# Side-chain swaps in an antibody Fv against a ribonuclease P protein

The target was the ribonuclease P protein component from a Legionellales bacterium.

Target sequence: MTASYLREGFRFYNRLQRPTEFAAVFASNNKSSDEVFLFLARKNGTDIARLGVTVPKRHITKAVDRNRAKRIIRESFRLQKKKLKGMDVVVLVKKEINKNKSKYADALNRHWEKVTE

Starting Fv, numbered sequentially along each chain: VH: DVQLQESGPSLVKPSQTLSLTCSVTGDSDSFAPWSWIRKFPGNRLEYMGFVLVGGIKGYNPSLKSRISITRDTSKNQYYLDLNSVTTEDTATYYCANNAPAYWGQGTLVTVSA VL: DIVLTQSPATLSVTPGNSVSLSCRASQSVLDQLHWYQQKSHESPRLLIKYVSELASGIPSRFSGSGSGTDFTLSINSVETEDFGMYFCQQSYGDFGTFGGGTKLEIK

Predicted structure:
């Protein structure tokens, strides 16, 4: 794998995987929220950015819609990885989202900026 | 503020399943971890496990084969099931929220024949 | 498992004096170290999170410091209400662990 690929890719090591990793971020005081998204973040002691995405079934019932929400968020994260180095971030989707993914780009970018301040 | 209250049996026989309920009232943080912790005679605390929003769960490896923690969001309740108990499971059981910042009052469970 | 070793096991102090309680981790836990107080017949109470952040409602006479493997809880001018057990806890590993506790008692 090349260095350029790592700069903009989304790899398994950029993912929060263990439940305890999620729990640590969910306990954080560093958050940004609107009616659709909740962002939580904490320092992880490494030079790598990591992302966890949580889309509860009670918020988005259909699996295809949950997977689309995850893809939208992961794509936005991929573009912000350099700014997010050393951070573990969890994004929780609070309700149904529009199929037009461009509608959320500015909101997601504001949240990434807020949790890195 | 949030209020946590444990409920369930105070006496359980060996080999049975210990089942406890945590009832939550007040302004709870539903996104923070919901945990079970126990305190043994002699003041030793043991973190048992947690459940998060979206069904994410984590269990202490020493209990992993025996423990189940579940949530009923419609009732604002959290449950602990601990299978195949022995006298070594005698402890005060606490439910807790956040890091944990909020603790219930605790319930003593004695495992005895 | 990450082992937290607290010392001393018991600390006797006259109210008005200051004390420090030690917690040592068997490996680095970064800043994922928290302190709890438990008085007789009460539930544990969060005092300090992430090494040095006072929890809501905790008096400023409590403070925390340290990093990595060595952590300290300080109580400036101990009051009679401060007597009881103090536990450290780490949240860095796969699951949290607690120290064995320090009993703070009146001299």
């Amino acid at each position: 794998m090349t260095a350029s690929y790592l700069r903009e890719g989304f790899r398994f090591y950029n993912r929060l995987q263990r439940p305890t990793e999620f729990a640590a971020v969910f306990a954080s005081n560093n958050k940004s929220s609107d009616e659709v998204f909740l962002f939580l973040a904490r320092k992880n002691g490494t030079d790598i950015a990591r992302l966890g995405v949580t889309v509860p079934k009670r918020h988005i019932t259909k699996a295809v819609d949950r997977n689309r929400a995850k893809r939208i968020i992961r794509e936005s994260f991929r573009l912000q990885k350099k700014k997010l180095k050393g951070m573990d971030v969890v994004v929780l989707v609070k309700k149904e989202i529009n199929k037009n993914k461009s509608k959320y780009a500015d909101a997601l970018n504001r949240h990434w900026e807020k949790v890195t301040e | 503020d949030v209020q946590l209250q444990e409920s369930g049996p105070s006496l359980v026989k060996p080999s049975q399943t210990l089942s406890l309920t945590c009832s939550v009232t007040g302004d709870s943080d539903s996104f923070a971890p919901w945990s079970w912790i126990r305190k043994f005679p002699g003041n030793r605390l043991e973190y048992m496990g947690f459940v998060l929003v979206g069904g994410i769960k984590g269990y202490n490896p020493s209990l992993k084969s025996r423990i189940s923690i579940t949530r009923d969001t419609s009732k604002n309740q959290y449950y602990l099931d601990l299978n195949s108990v022995t006298t070594e499971d005698t402890a005060t059981y606490y439910c807790a929220n956040n890091a944990p910042a909020y603790w219930g009052q605790g319930t003593l469970v004695t495992v005895s024949a | 498992d990450i082992v937290l070793t607290q010392s001393p096991a018991t600390l006797s102090v006259t109210p008005g004096n200051s004390v420090s309680l030690s917690c040592r981790a068997s490996q680095s836990v970064l800043d994922q170290l928290h302190w709890y107080q438990q008085k007789s017949h009460e539930s544990p109470r969060l005092l300090i999170k992430y090494v040095s952040e006072l929890a809501s409602g905790i008096p400023s006479r409590f403070s925390g410091s340290g990093s990595g493997t060595d952590f300290t809880l300080s109580i400036n001018s101990v009051e009679t209400e401060d007597f009881g057990m103090y536990f450290c806890q780490q949240s860095y590993g796969d699951f949290g662990t607690f120290g064995g506790g320090t009993k703070l008692e009146i001299k």

Every structure and binding effect described here was predicted by computation rather than measured.

## Trial 1

With VH P33R and L52V, the binder was predicted to bind far more loosely than the starting design, the first incumbent. VH Pro33 had rested against target Ala23, Phe26 and Ala27, and VH Leu52 against target Phe22, Ala23 and Phe26. The variant could not be placed reliably. A long, charged arginine and a shorter valine may both have suited this nonpolar helix face poorly.

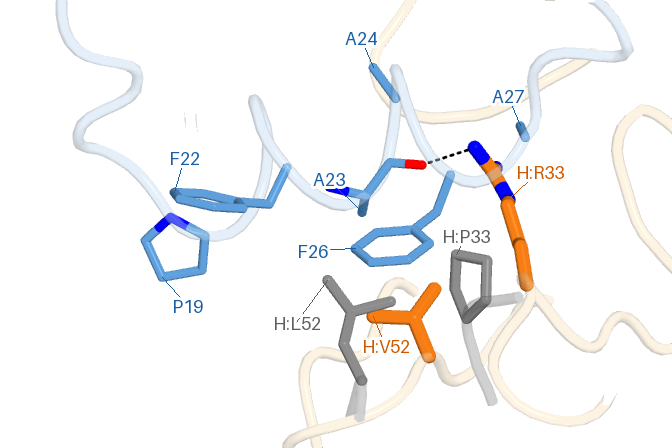
VH P33R and L52V near target Phe22, Ala23, Phe26 and Ala27, with old side chains gray, new ones orange and target residues blue. These views use one predicted model apiece and draw its polar contacts as dashes; the text counts only contacts that most of the models share.

## Trial 2

For VH A99W with VL Q32V, the prediction was worse binding. VH Trp99 packed against target Ala27, which alanine had only grazed, while VL residue 32 stayed at the edge of target Arg42. The hydrogen bond from VL Glu53 to target Asn29 disappeared, and the added packing brought no net benefit.

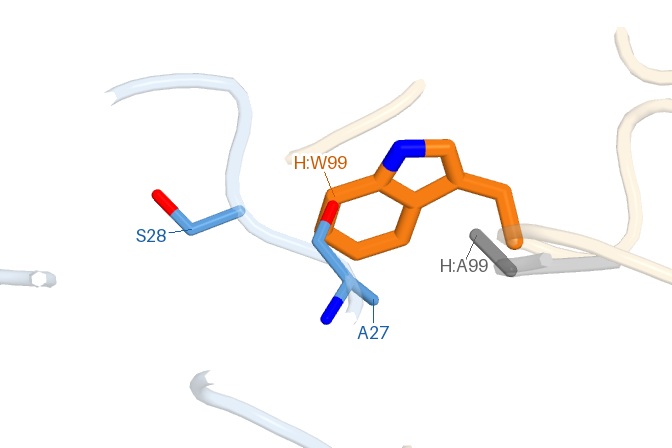
VH A99W beside target Ala27 and Ser28.

## Trial 3

The VH P33K and VL F95V variant lost much of its predicted affinity and had no dependable bound structure. VL Phe95 had merely brushed target Thr20, so the likelier cause was replacing compact VH Pro33 with another long, charged residue against the helix.

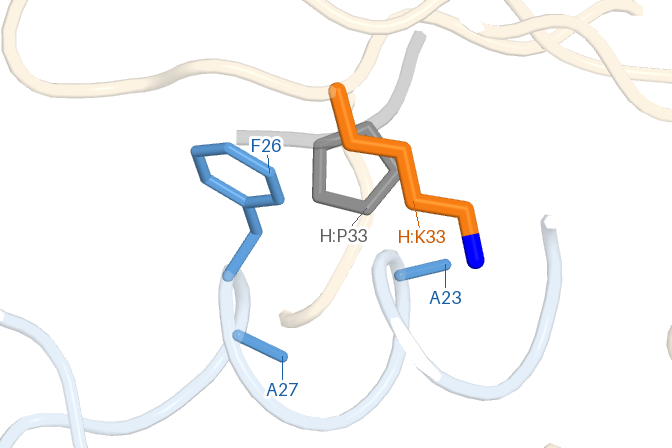
VH P33K beside target Ala23, Phe26 and Ala27.

## Trial 4

With VH L52K and G58N included, the binder was expected to underperform the incumbent by a wide margin. VH Leu52 had covered target Phe22, Ala23 and Phe26, while VH Gly58 lay lightly against target Pro19. The new contacts were uncertain, but burying a lysine charge beside two phenylalanines would plausibly be costly.

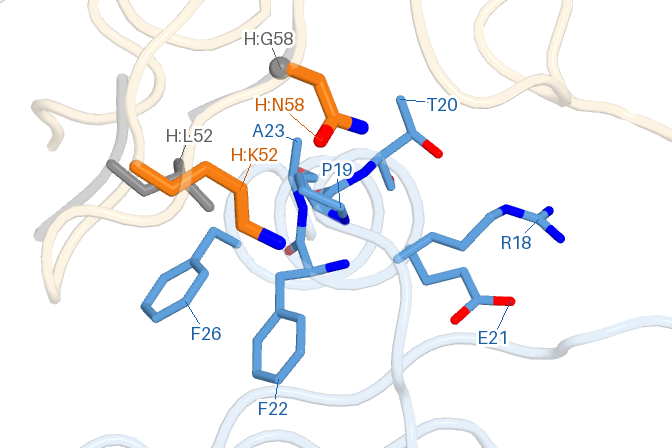
VH L52K and G58N laid onto the incumbent's pose, near target Pro19, Phe22, Ala23 and Phe26.

## Trial 5

The binder was changed by VH F31M and F50H, and a large impairment of predicted binding followed. VH Phe31 had packed against target Phe26, Leu38 and Leu92, and VH Phe50 against target Pro19, Thr20 and Ala23. No reliable complex emerged. Flexible methionine and smaller, more polar histidine may have been poor substitutes for these flat hydrophobic rings.

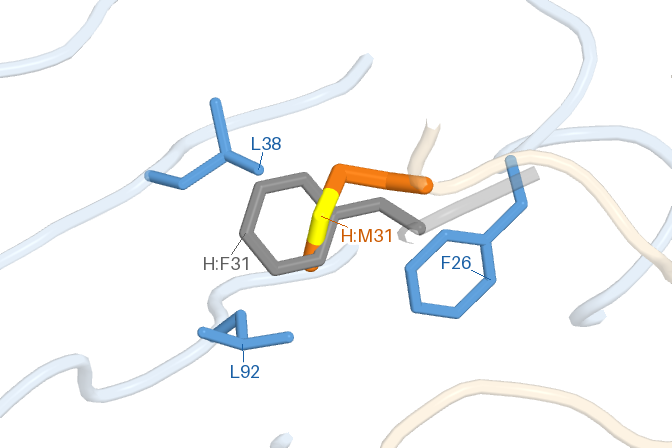
VH F31M beside target Phe26, Leu38 and Leu92.

## Trial 6

With VH L52F and VL Q32D, modelled binding was far looser, and the binder's placement was uncertain. VL Gln32 had scarcely reached target Arg42, whereas VH Leu52 sat squarely on the helix. Phenylalanine preserved hydrophobicity there, so its bulk or shape was suspect, although the aspartate could not be cleared.

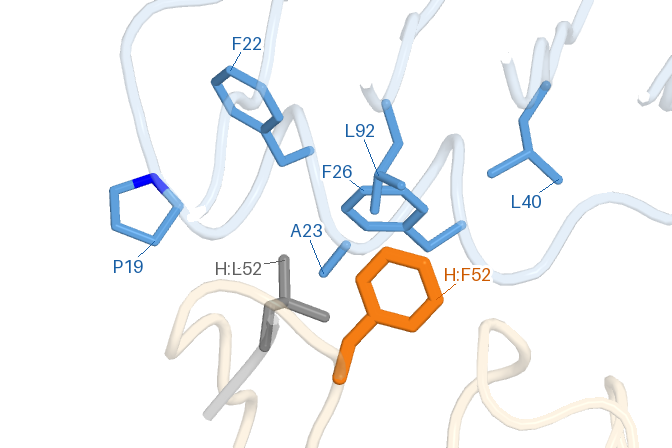
VH L52F near target Phe22, Ala23 and Phe26.

## Trial 7

For VH F31Y with G55E, the prediction was better binding, and this variant became the incumbent. VH Tyr31 kept the aromatic packing against target Phe26, Leu38 and Leu92 while adding a hydroxyl. VH residue 55 had no stable target contact before or after, and VL Glu53 lost its hydrogen bond to target Asn29. These contacts did not explain the gain.

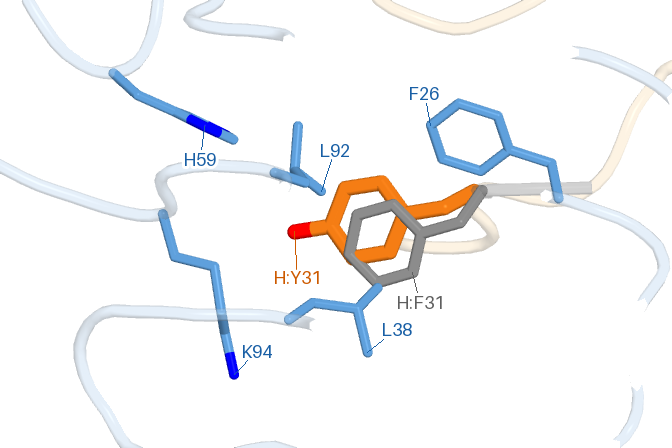
VH F31Y near target Phe26, Leu38 and Leu92.

## Trial 8

The VH A99N and VL S91Q variant kept about the same predicted affinity and was not adopted. VH Asn99 just reached target Ala27, where alanine had made no lasting contact, and VL residue 91 stayed clear of the target. Neither new amide found a hydrogen-bonding partner across the interface.

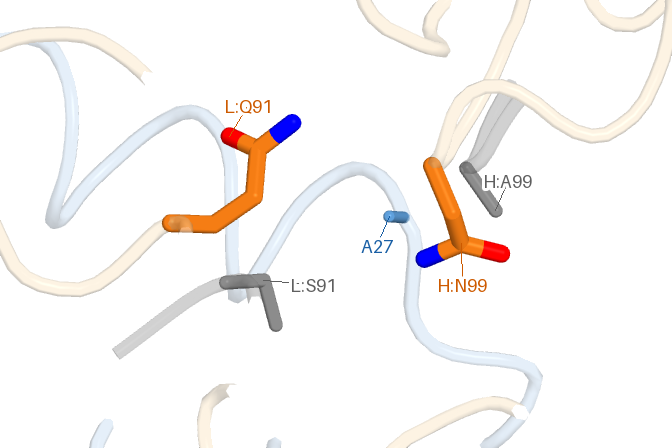
VL S91Q and VH A99N, shown with target Ala27.

## Trial 9

With VL D31E and Q32N included, the binder was expected to track the incumbent closely, and did not replace it. The longer VL Glu31 brushed target Lys43, and VL Asn32 remained marginal to target Arg42. VL Ser91 gained a backbone hydrogen bond to that arginine and VL Phe95 settled against target Thr20, without evident benefit.

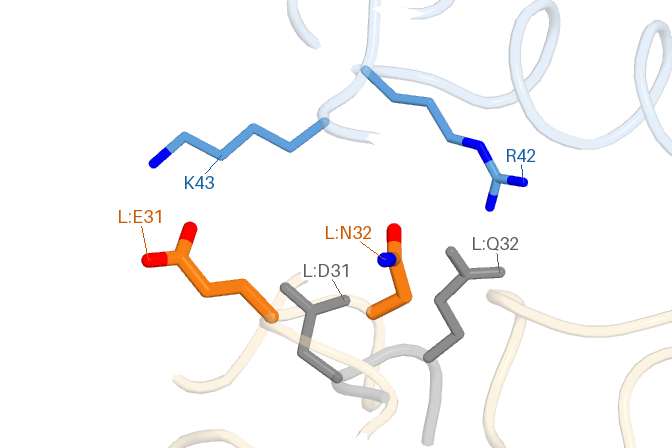
VL D31E and Q32N near target Arg42 and Lys43.

## Trial 10

The binder was changed by VH I56V and VL D94L, and predicted binding was impaired. The shorter VH Val56 held target Pro19 but lost Phe22. VL Asp94 had formed a salt bridge with target Arg18 and a backbone hydrogen bond to target Thr20; both gave way to packing of VL Leu94 and Phe95 on that threonine. Either swap could have caused the decline.

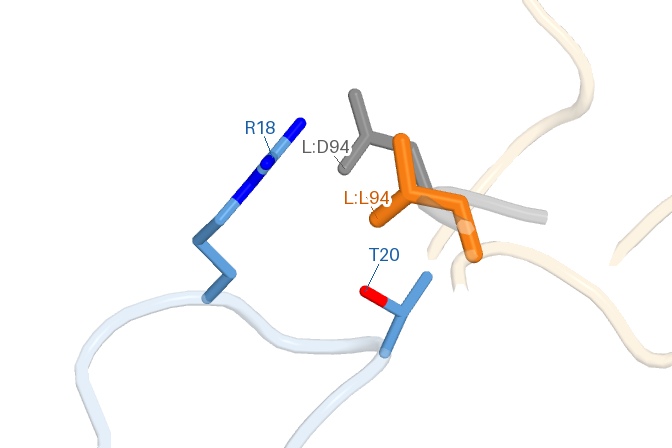
VL D94L beside target Arg18 and Thr20.

## Trial 11

With VH L52V and K57P, the binder was predicted to bind more loosely. VH Val52 retained target Ala23 and Phe26, but both it and VH Ile56 lost their packing on target Phe22. VH residue 57 grazed target Pro19 in either form. As in the previous trial, the decline accompanied reduced coverage of target Phe22, suggesting that reaching this ring mattered.

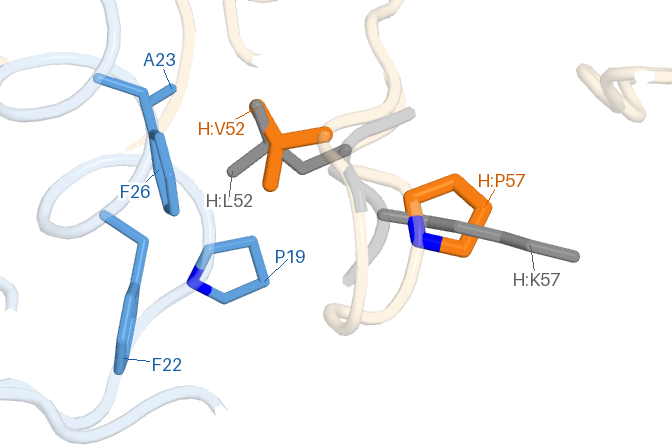
VH L52V and K57P near target Pro19, Phe22, Ala23 and Phe26.

## Trial 12

For VH F50W with L52M, the prediction was much worse binding, with no trustworthy bound arrangement. VH Phe50 and Leu52 had together covered the target helix from Pro19 to Phe26. A larger indole and a more flexible chain may have disrupted a close fit, despite both being hydrophobic.

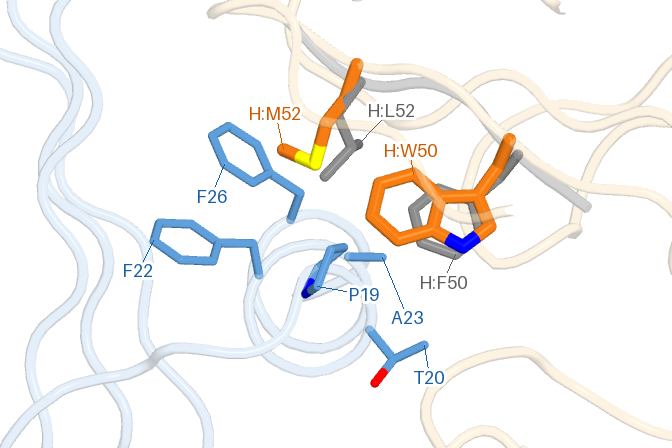
VH F50W and L52M near target Pro19, Thr20, Phe22, Ala23 and Phe26.

## Trial 13

The VL L30Y and F95K variant gained predicted affinity and became the incumbent. VL Leu30 had skimmed target Asn44 and Gly45, and VL Phe95 target Thr20, yet neither replacement made a persistent contact. A salt bridge appeared between VL Asp31 and target Arg42, so the benefit may have been indirect.

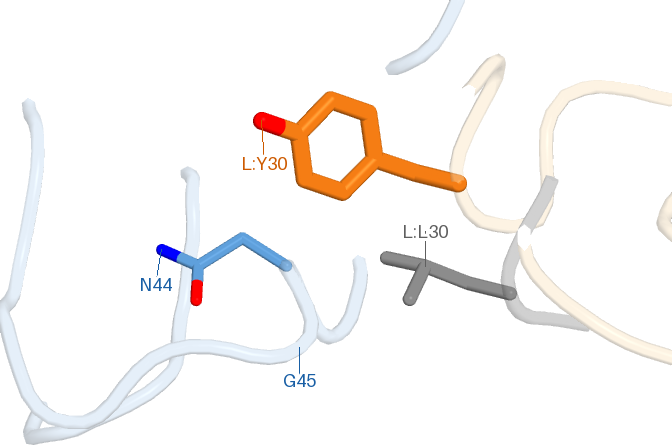
VL L30Y, shown with target Asn44 and Gly45.

## Trial 14

With VL Y30L and Y92F included, the binder was expected to roughly match the incumbent, which was retained. VL residue 30 remained off the target. VL Phe92 kept the backbone hydrogen bond to target Arg18, which did not require the tyrosine hydroxyl. The tolerated return to leucine hinted that VL F95K had mattered more in the preceding gain.

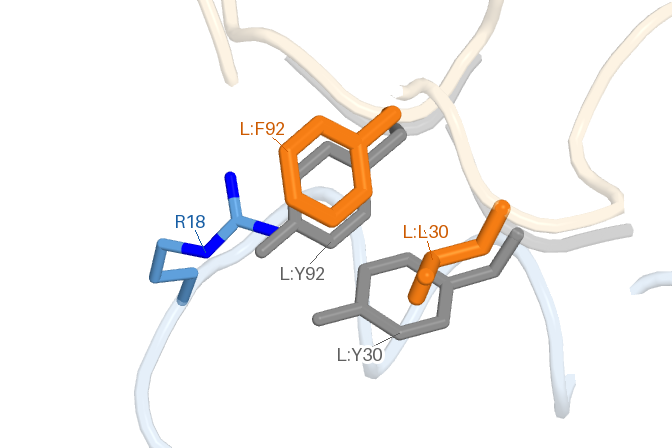
VL Y30L and Y92F, shown with target Arg18.

## Trial 15

The binder was changed by VH Y31I and F50W, and predicted binding was severely impaired. VH Tyr31 had lain against target Phe26, Leu38 and Leu92, and VH Phe50 against target Pro19, Thr20 and Ala23; their replacements could not be positioned with confidence. Both variants carrying VH Trp50 had fared badly, though losing the ring at VH residue 31 could also have contributed.

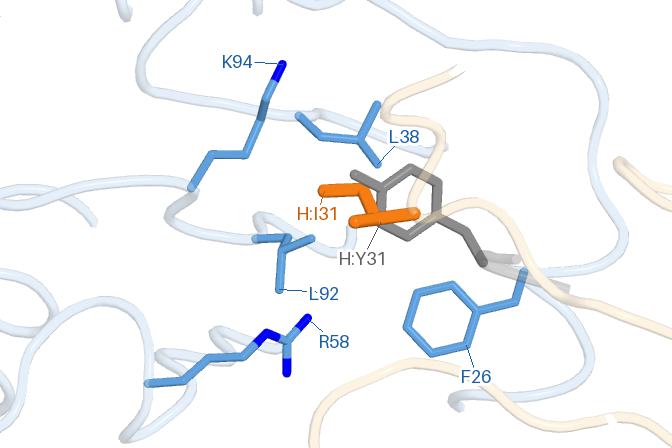
VH Y31I near target Phe26, Leu38 and Leu92.

## Trial 16

With VH A32R and V53I, the binder was predicted to bind more tightly and became the incumbent. VH Ala32 had only brushed target Phe26, whereas VH Arg32 hydrogen-bonded to the backbone of target Phe26, Ala27 and Ser28 and packed against Ala27. Arginine's several donors probably suited the exposed carbonyls at the helix end. VH Ile53 kept valine's contacts with target Phe26 and Leu92.

Nearby, VH Tyr31 traded target Leu92 for Leu40 and gained a hydrogen bond to target Lys31, while VH Asn98 closed onto target Ala27. The arginine network offered a plausible explanation, but neither swap was tested alone.

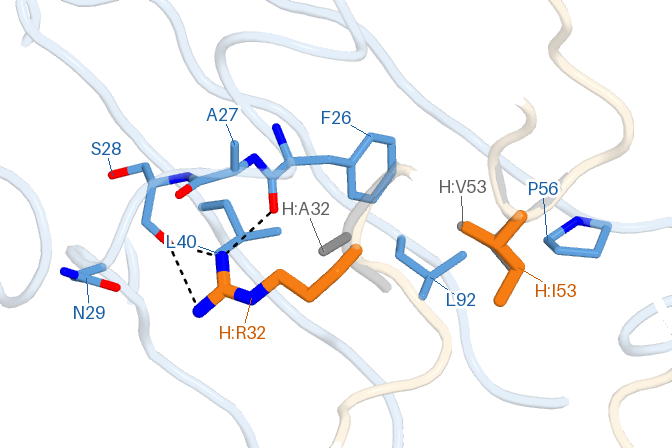
VH A32R and V53I near target Phe26, Ala27, Ser28 and Leu92.

## Trial 17

For VL Y30L with D94P, the prediction was essentially unchanged binding, and the incumbent stood. VL residue 30 again made no stable contact. VL Asp94 by now only grazed target Arg18 and Thr20, and proline kept the light touch on the latter. With the salt bridge already absent, there was presumably little to lose.

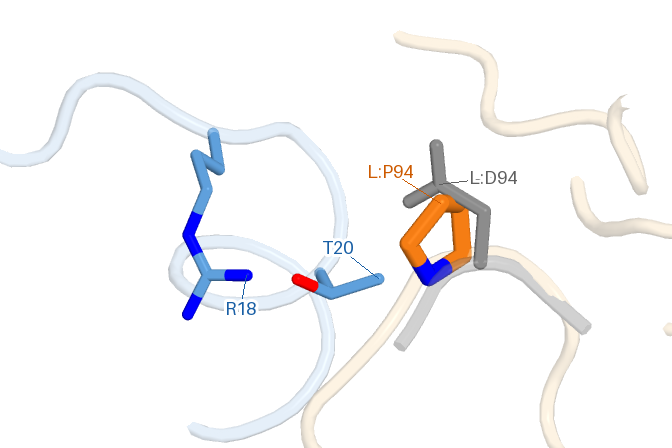
VL D94P beside target Arg18 and Thr20.

## Trial 18

The VL D31E and G96F variant kept its predicted affinity and was not carried forward. VL Glu31 lost aspartate's faint contact with target Arg42, while VL Phe96 packed against target Thr20, which glycine had not engaged. VL Asp94 gained packing on target Arg18, and VH Asn98 lost its packing on target Ala27. These shifts may have offset one another.

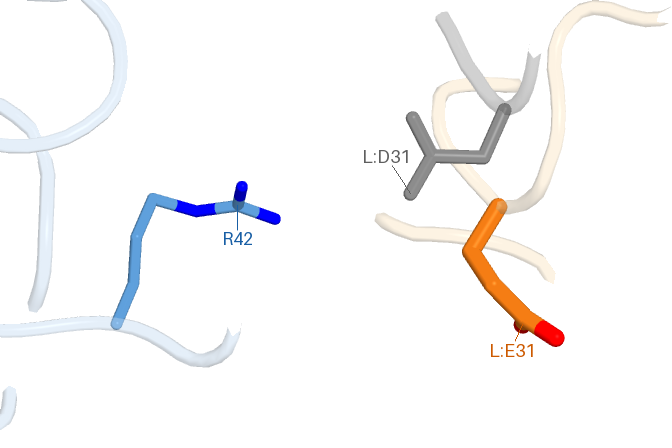
VL D31E, shown with target Arg42.

## Final design and target preferences

The best design came from trial 16 and was predicted to bind far better than the start. It carried VH F31Y, A32R, V53I and G55E, with VL L30Y and F95K.

Final sequence: VH: DVQLQESGPSLVKPSQTLSLTCSVTGDSDSYRPWSWIRKFPGNRLEYMGFVLIGEIKGYNPSLKSRISITRDTSKNQYYLDLNSVTTEDTATYYCANNAPAYWGQGTLVTVSA VL: DIVLTQSPATLSVTPGNSVSLSCRASQSVYDQLHWYQQKSHESPRLLIKYVSELASGIPSRFSGSGSGTDFTLSINSVETEDFGMYFCQQSYGDKGTFGGGTKLEIK

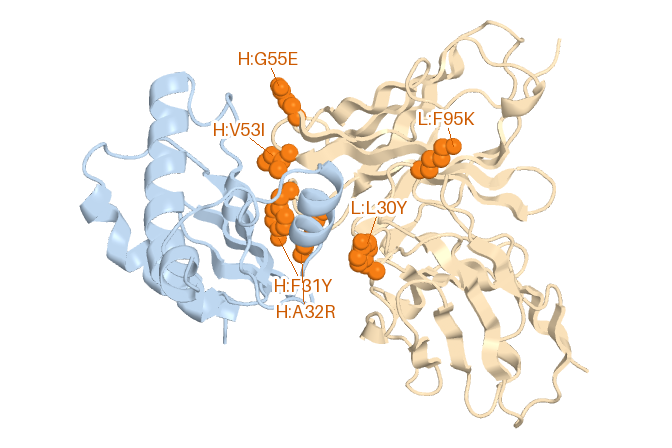
The whole final complex, with the target pale blue, the binder pale orange and side chains that differ from the start as orange spheres.

The predictions favored a closely fitted, nonpolar VH surface over the target helix from Pro19 to Ala27 and the neighboring strand leucines. In the first VH loop, this meant aromatic Tyr31, the hydrogen-bond donors of Arg32 at the helix end, and compact Pro33. In the second, it meant the ring of Phe50, aliphatic Ile53, and Leu52 and Ile56, both long enough to reach target Phe22. At the margins, VH Thr73 hydrogen-bonded to target Arg58, VL Tyr50 lay against target Arg42, and VL Tyr92 made a backbone hydrogen bond to target Arg18. Several peripheral VL positions tolerated change.

Because swaps came in pairs, preferences at single positions remained inferences. On that footing, the predictions favored avoiding positive charge at VH 33 or 52, larger rings at VH 50 or 52, histidine at VH 50, shorter chains at VH 52 or 56, and loss of the aromatic ring at VH 31.